The target was 7,8-dihydroneopterin aldolase from Agaribacter.

Target sequence: MKDTVFIRGLELSSIIGVYDFERNAKQRVIVDIEIATDLTLASSTDNISDTIDYGHIAETLSQVASNSSFQLLEALGKKMLDTLFEYYPLESVTLTINKPDIIANANGVGVILRRNRTLQSNSEQGNQHVTPDAENLSPPDTADKTDSEEGSN

Starting binder sequence: SRKERIIAALEQQLKDLSSEKKRLISEFMTSTDPEEKKRLSEELTAVFIAMQELREEKEAVAQ

Modelled complex:
């Protein structure tokens, strides 16, 4: 059982989506992140170096989103998680990405991705929770861009 | 204050554009006429750009 450090309602901007009208302007995306971690030491020492630097994480996520032009929220989320796990000693993260203002009767559509740090390439591949993205459920046949996948893992 | 009034006006404009965006997306998704879809896509592009510009303006005023 682990404690959690979280950021909720982080407002970011990114080029995201499959349609032509989504490719030339950034859209608002709302990110929640939950980091499962042991807070026992920090709670005892009251020392900022013993806990997660969520301010720096928020800045990193903002830069990733601003520099991205993915079609799918799943791909944007994978890039965010890959970057966080590369730069921070995180063990378990739940990431929620919400595209607001897309469906008239909804507060948004989005994905929830979960990642645990794996031991080597043979580690478990847990089921990632994927919420249907209404824009991604009816992709146009023409989107051929987004070669950002090559070499990234 | 003046900043608060400017920000409130920008937020109202964004709200109005968001409603327009949702309506245009719904029309785009349900249309089967290629010429109508092209026109709607052009309108949507303009709305997305306008919303980005308003968000940038709001951010600049808030600083």
């Amino acid at each position: 059982m682990k404690d959690t450090v979280f950021i909720r309602g982080l407002e970011l901007s990114s080029i995201i989506g499959v349609y032509d009208f989504e490719r030339n302007a950034k859209q608002r995306v709302i990110v929640d992140i939950e980091i499962a971690t042991d807070l026992t030491l920090a709670s005892s020492t009251d020392n900022i170096s013993d806990t997660i630097d969520y301010g720096h994480i928020a800045e990193t996520l903002s830069q990733v989103a601003s520099n991205s032009s993915f079609q799918l929220l799943e791909a944007l989320g994978k890039k965010m998680l890959d970057t966080l796990f590369e730069y921070y000693p995180l063990e378990s993260v739940t990431l929620t990405i919400n595209k607001p203002d897309i469906i008239a009767n909804a507060n948004g559509v989005g994905v929830i991705l979960r990642r645990n740090r794996t031991l080597q390439s043979n580690s478990e591949q847990g089921n990632q929770h994927v919420t249907p993205d209404a824009e991604n459920l009816s992709p146009p046949d023409t989107a051929d861009k987004t070669d950002s996948e090559e070499g990234s893992n | 204050s003046r900043k608060e009034r400017i920000i409130a006006a920008l937020e109202q404009q964004l709200k109005d554009l968001s409603s327009e965006k949702k309506r245009l997306i719904s029309e785009f998704m349900t249309s089967t006429d290629p010429e109508e879809k092209k026109r709607l896509s052009e309108e949507l592009t303009a709305v997305f750009i306008a919303m980005q510009e308003l968000r940038e303006e709001k951010e600049a005023v808030a600083q």

All structures and binding outcomes here were computed predictions, not measurements.

## Mutant 1: S18R, Q52Y

In the starting binder, the first incumbent, S18 hydrogen-bonded to target D101, while Q52 lay against target A25 and hydrogen-bonded to the K26 backbone. With S18R and Q52Y in place, predicted engagement was worse than the incumbent's. R18 found no steady partner and Y52 only rested on target K26, so the two lost hydrogen bonds may have outweighed a new salt bridge from binder K21 to target D101.

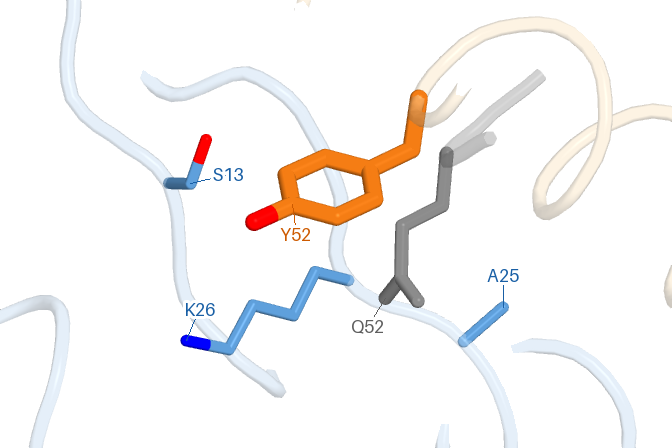
Q52Y beside target S13, A25 and K26, with the old side chain gray, the new one orange and target residues blue. Throughout, dashed lines are the polar contacts of just the one model drawn; some don't hold up in repeat predictions, and the text doesn't count them.

## Mutant 2: F28L, F48Y, R55A

Binder F28 touched target Y19 and F21, F48 touched target F21, E22 and Q27, and R55 reached the target's K26 backbone and R28. After F28L, F48Y and R55A, predicted affinity was far lower. No reliable pose emerged, perhaps because both ring packing and a hydrogen bond were disturbed.

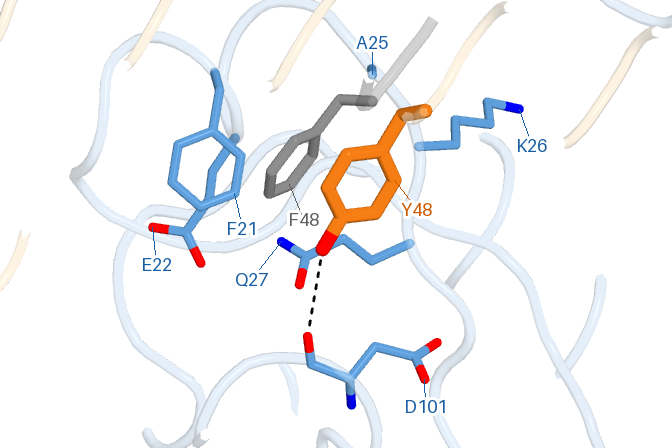
F48Y with target F21, E22 and Q27.

## Mutant 3: S18N, K22Y, R55Q

Binder S18 and R55 hydrogen-bonded to target D101 and K26 respectively, and K22 lay across target D101, I103 and A104. Swapping in S18N, K22Y and R55Q left a weaker predicted binder. Y22 added target I102 and a hydrogen bond to the P100 backbone, but N18 and Q55 only grazed the target, and binder Q52 lost its hydrogen bond. Those losses probably dominated.

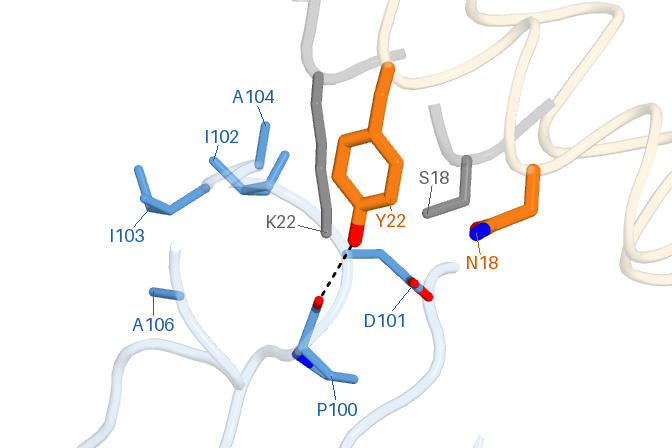
K22Y and S18N along target P100 to A104.

## Mutant 4: F28L, L44F

Binder F28 and L44 both touched target F21, with F28 also on Y19. For F28L with L44F, the prediction was a large regression. The binding position became uncertain, suggesting that a ring at 44 could not replace the one at 28.

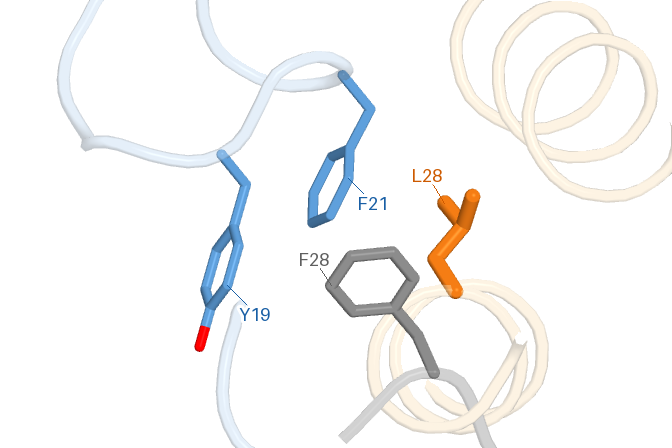
F28L beside target Y19 and F21.

## Mutant 5: F28E, Q52E

Binder F28 covered target Y19 and F21, and Q52 held the target's K26 backbone. With F28E and Q52E in place, modelled engagement was much worse. The complex had no dependable pose, plausibly because burying a carboxylate against aromatic rings is costly.

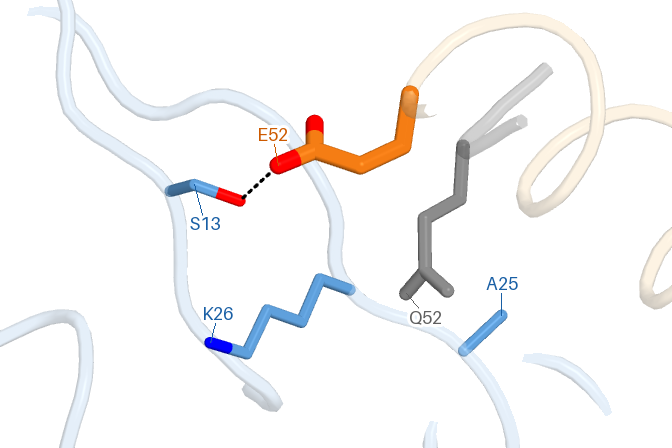
Q52E near target S13, A25 and K26.

## Mutant 6: S18N, F28M

Binder S18 bonded to target D101, and F28 spanned target Y19 and F21. After S18N and F28M, computed affinity was lower. The binder shifted, N18 had no stable contact, and M28 kept only target F21. Binder K21 and R55 gained salt bridges to target D101, apparently too little to offset the lost packing and hydrogen bonds.

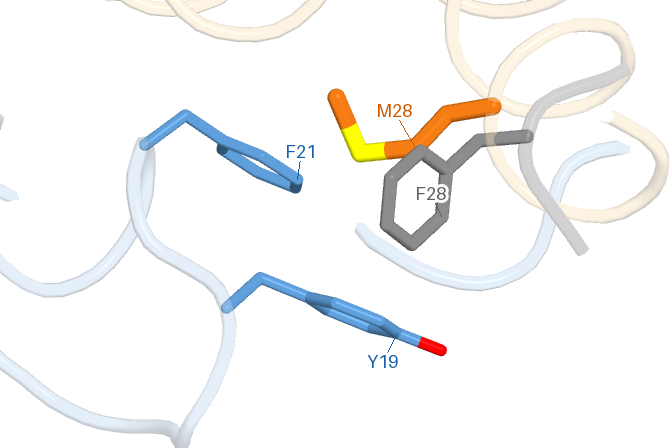
F28M with target Y19 and F21.

## Mutant 7: S18Y, K22M, F28E

Binder S18 and K22 shared target D101, while F28 sat on target Y19 and F21. Swapping in S18Y, K22M and F28E gave a far weaker predicted binder. No convincing complex formed. Charge at 28 was again a suspect, though it was not tested alone.

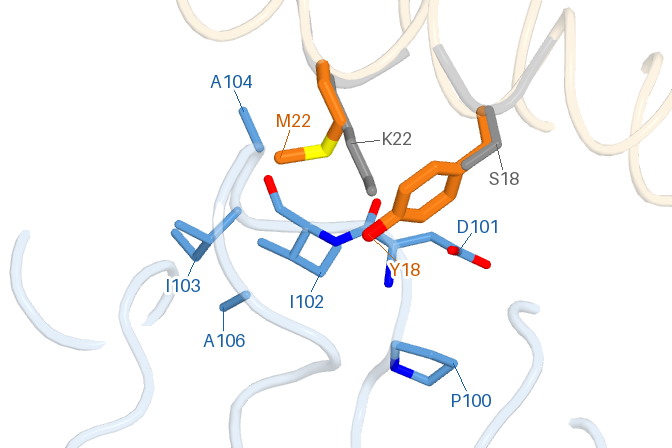
K22M and S18Y, laid onto the incumbent's pose, near target P100 to A104.

## Mutant 8: S18L, Q52D

Binder S18 hydrogen-bonded to target D101, and Q52 to the target's K26 backbone beside A25. The prediction for S18L with Q52D was an improvement, making this the new incumbent. L18 leaned on target D101 without a hydrogen bond. D52 kept the backbone bond and packed against both A25 and K26, so a shorter acid may have suited that lysine-bearing loop, although neither swap was isolated.

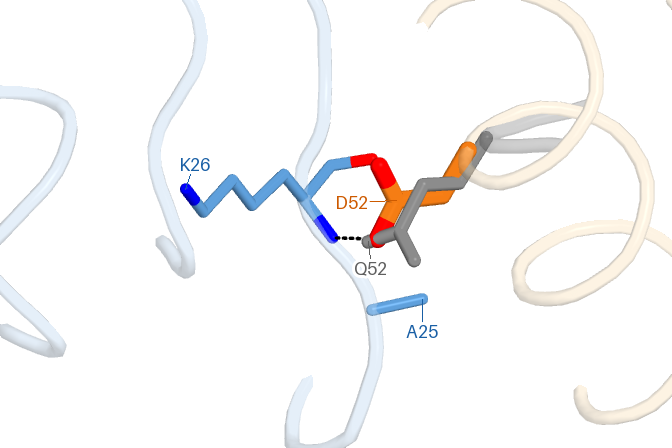
Q52D against target A25 and K26.

## Mutant 9: F28V, L44M, I49E

Binder F28 and L44 flanked target F21, while I49 brushed target N24 and A25. With F28V, L44M and I49E in place, predicted engagement fell far below the incumbent's. The pose was unresolved, possibly because two contacts with target F21 were reshaped together.

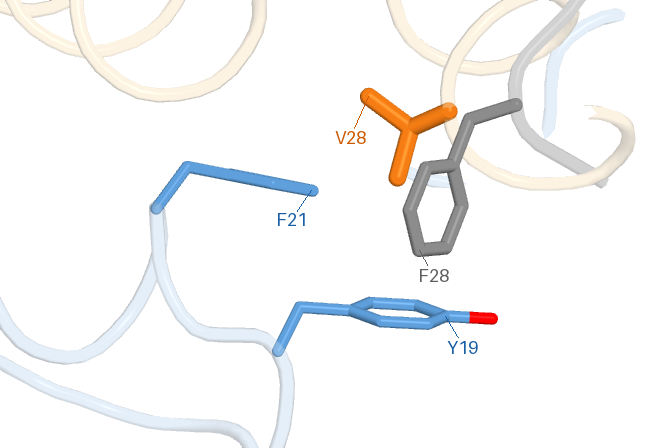
F28V near target Y19 and F21.

## Mutant 10: T45I, Q63E

Binder T45 touched target F21, and the terminal Q63 had no regular partner. After T45I and Q63E, expected affinity was much lower. I45 kept target F21 and added N24, while E63 stayed free. Binder L18, F48 and D52 each lost a contact, but S41 and K21 gained polar ones, so the contacts did not explain so large a drop.

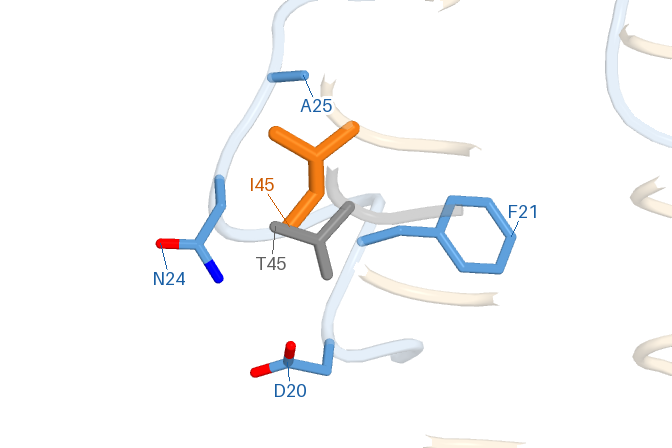
T45I among target D20, F21, N24 and A25.

## Mutant 11: L18I, E59S, Q63Y

Binder L18 rested on target D101, whereas E59 and Q63 made no lasting contact. Swapping in L18I, E59S and Q63Y weakened predicted binding. None of the new residues held the target, the pose moved, and binder D52 lost its backbone hydrogen bond. Isoleucine's branching near the backbone may have fitted poorly at 18.

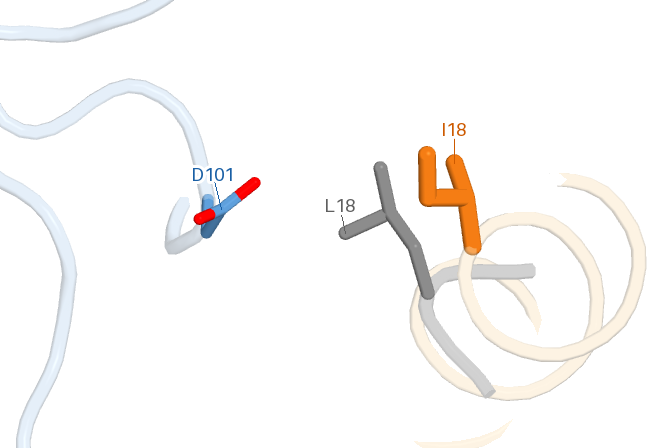
L18I near target D101.

## Mutant 12: L18A, R55M, K58R

Binder L18 touched target D101, R55 hydrogen-bonded to the target's K26 backbone, and K58 had no steady partner. Together, L18A, R55M and K58R were a predicted improvement and became the incumbent. A18 still touched target D101, M55 lay against target Q27 and R28, and R58 formed a salt bridge with target E11. The new packing and charge pair on these strands probably more than replaced the lost hydrogen bond.

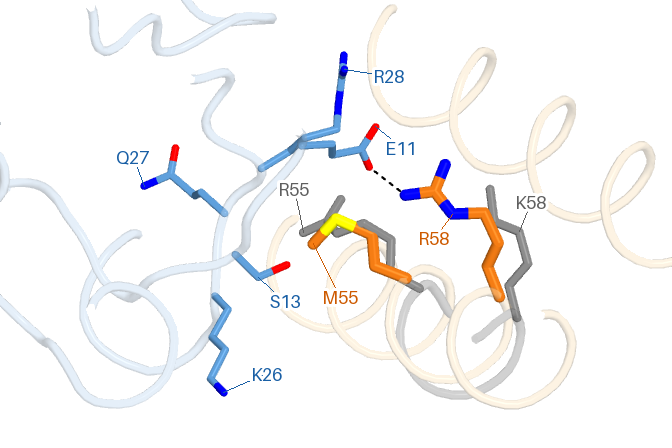
R55M and K58R with target E11, K26, Q27 and R28.

## Mutant 13: K22L, L44E, D52I

Binder K22 touched target D101 and A104, L44 touched target F21, and D52 held the target's K26 backbone. With K22L, L44E and D52I in place, computed engagement was far worse. No trustworthy pose remained. Isoleucine could not make aspartate's hydrogen bond, and glutamate likely suited target F21 poorly.

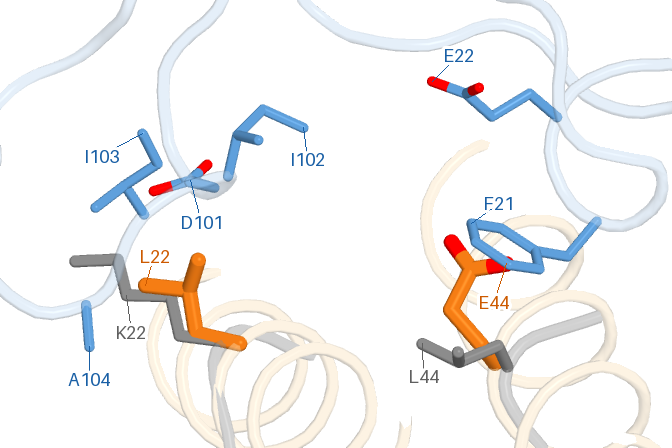
K22L and L44E, laid onto the incumbent's pose, near target F21, D101 and A104.

## Mutant 14: I25R, T45K, F48Y

Binder I25 touched target I102, while T45 and F48 met target F21, with F48 also on E22 and Q27. After I25R, T45K and F48Y, predicted affinity was about the same, and the incumbent stayed. Those contacts survived, and R25 and K45 added salt bridges to target E22 and D20 respectively. Such pairs may have gained little over contact with water. The tolerance of Y48 pointed to F28L or R55A as the trouble in mutant 2.

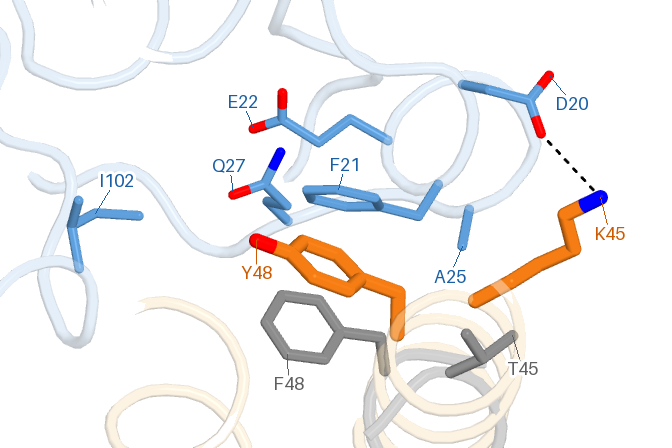
F48Y and T45K with target D20, F21, E22 and Q27.

## Mutant 15: K22P, L44K, D52E

Binder K22 lay on target D101 and A104, L44 on target F21, and D52 on target A25 and K26. Swapping in K22P, L44K and D52E left a much weaker modelled binder. Its placement was uncertain. Proline could have disrupted the first helix, and lysine put charge beside the target's ring.

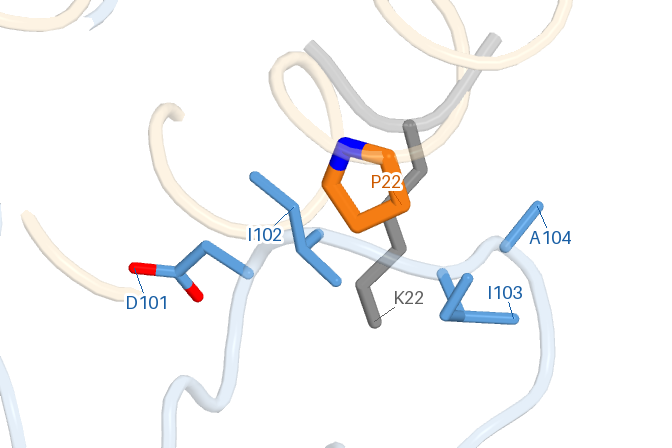
K22P near target D101 to A104.

## Mutant 16: K21Q, K22H, L44Y

Binder K21 and K22 both contacted target D101, and L44 contacted target F21. For K21Q, K22H and L44Y, the prediction was a steep regression. No clear pose was found. Removing two positive charges near the aspartate, or crowding target F21, could each have contributed.

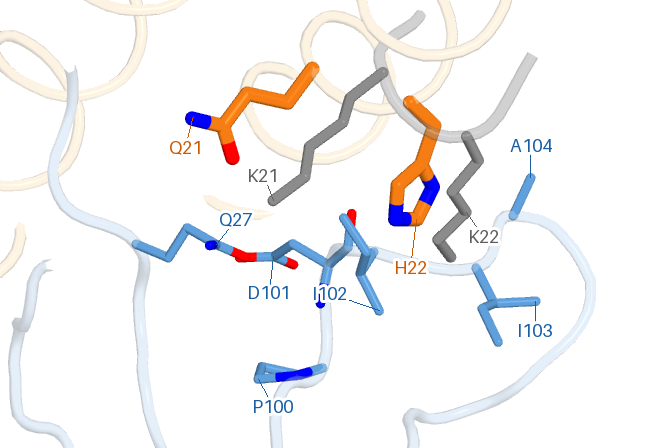
K22H and K21Q near target Q27 and P100 to A104.

## Mutant 17: A18Y, F48S, I49V

Binder A18 touched target D101, F48 covered target F21, E22 and Q27, and I49 skimmed target N24 and A25. With A18Y, F48S and I49V in place, predicted engagement was worse. Y18 reached target R28, P100 and D101, and both it and binder K22 gained hydrogen bonds to the target backbone. S48 and V49 hardly reached the target, however, and losing the ring at 48 was the likeliest cost.

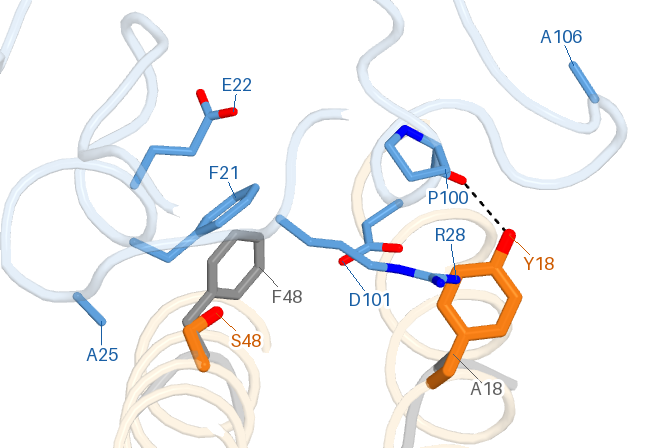
F48S and A18Y with target F21, E22, R28, P100 and D101.

## Mutant 18: A18V, K22D, F28V

Binder A18 and K22 touched target D101, and F28 touched target Y19 and F21. After A18V, K22D and F28V, computed affinity was far lower. The pose shifted, V18 only brushed target R28, D22 kept only target A104, and V28 had no steady contact. Lost aromatic packing and repulsion between binder D22 and target D101 were plausible causes.

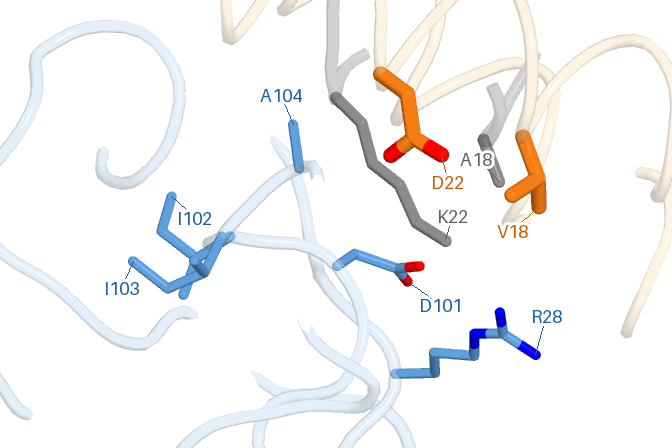
K22D and A18V near target R28 and D101 to A104.

## The final design and the target's preferences

Mutant 12 was the best design, carrying S18A, Q52D, R55M and K58R relative to the start. Its interface was predicted with confidence.

Final sequence: SRKERIIAALEQQLKDLASEKKRLISEFMTSTDPEEKKRLSEELTAVFIAMDELMEEREAVAQ

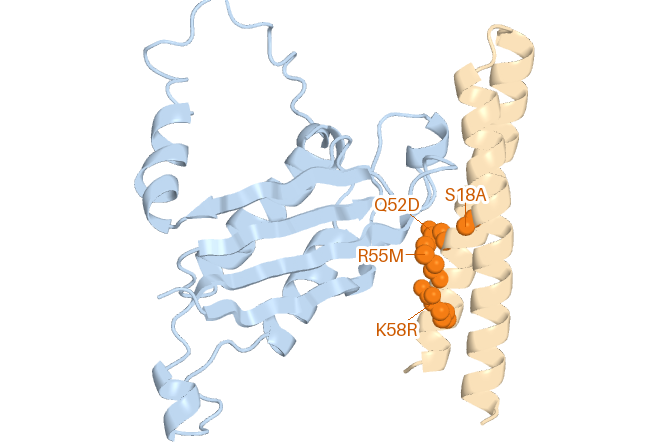
The final complex, with the target pale blue, the binder pale orange and side chains that differ from the start as orange spheres.

The predictions favored hydrophobic cover for target Y19 and F21: phenylalanine at binder 28, leucine at 44 and phenylalanine or tyrosine at 48, supported by M29 and T45. Every mutant altering 28 or 44 fared worse, although each carried other swaps too.

At the target's D101 to A104 loop, they favored keeping binder K21 and K22, with alanine or leucine at 18 and a side chain at 25 that reached target I102. On the second helix, they favored aspartate at 52 for the target's K26 backbone, methionine at 55 for target Q27 and R28, and arginine at 58 for target E11.

The predictions argued against small residues at 28 or 48, charge at 28 or 44, and acid or proline at 22. Extra salt bridges to target D20, E22 or D101 came with no net predicted gain.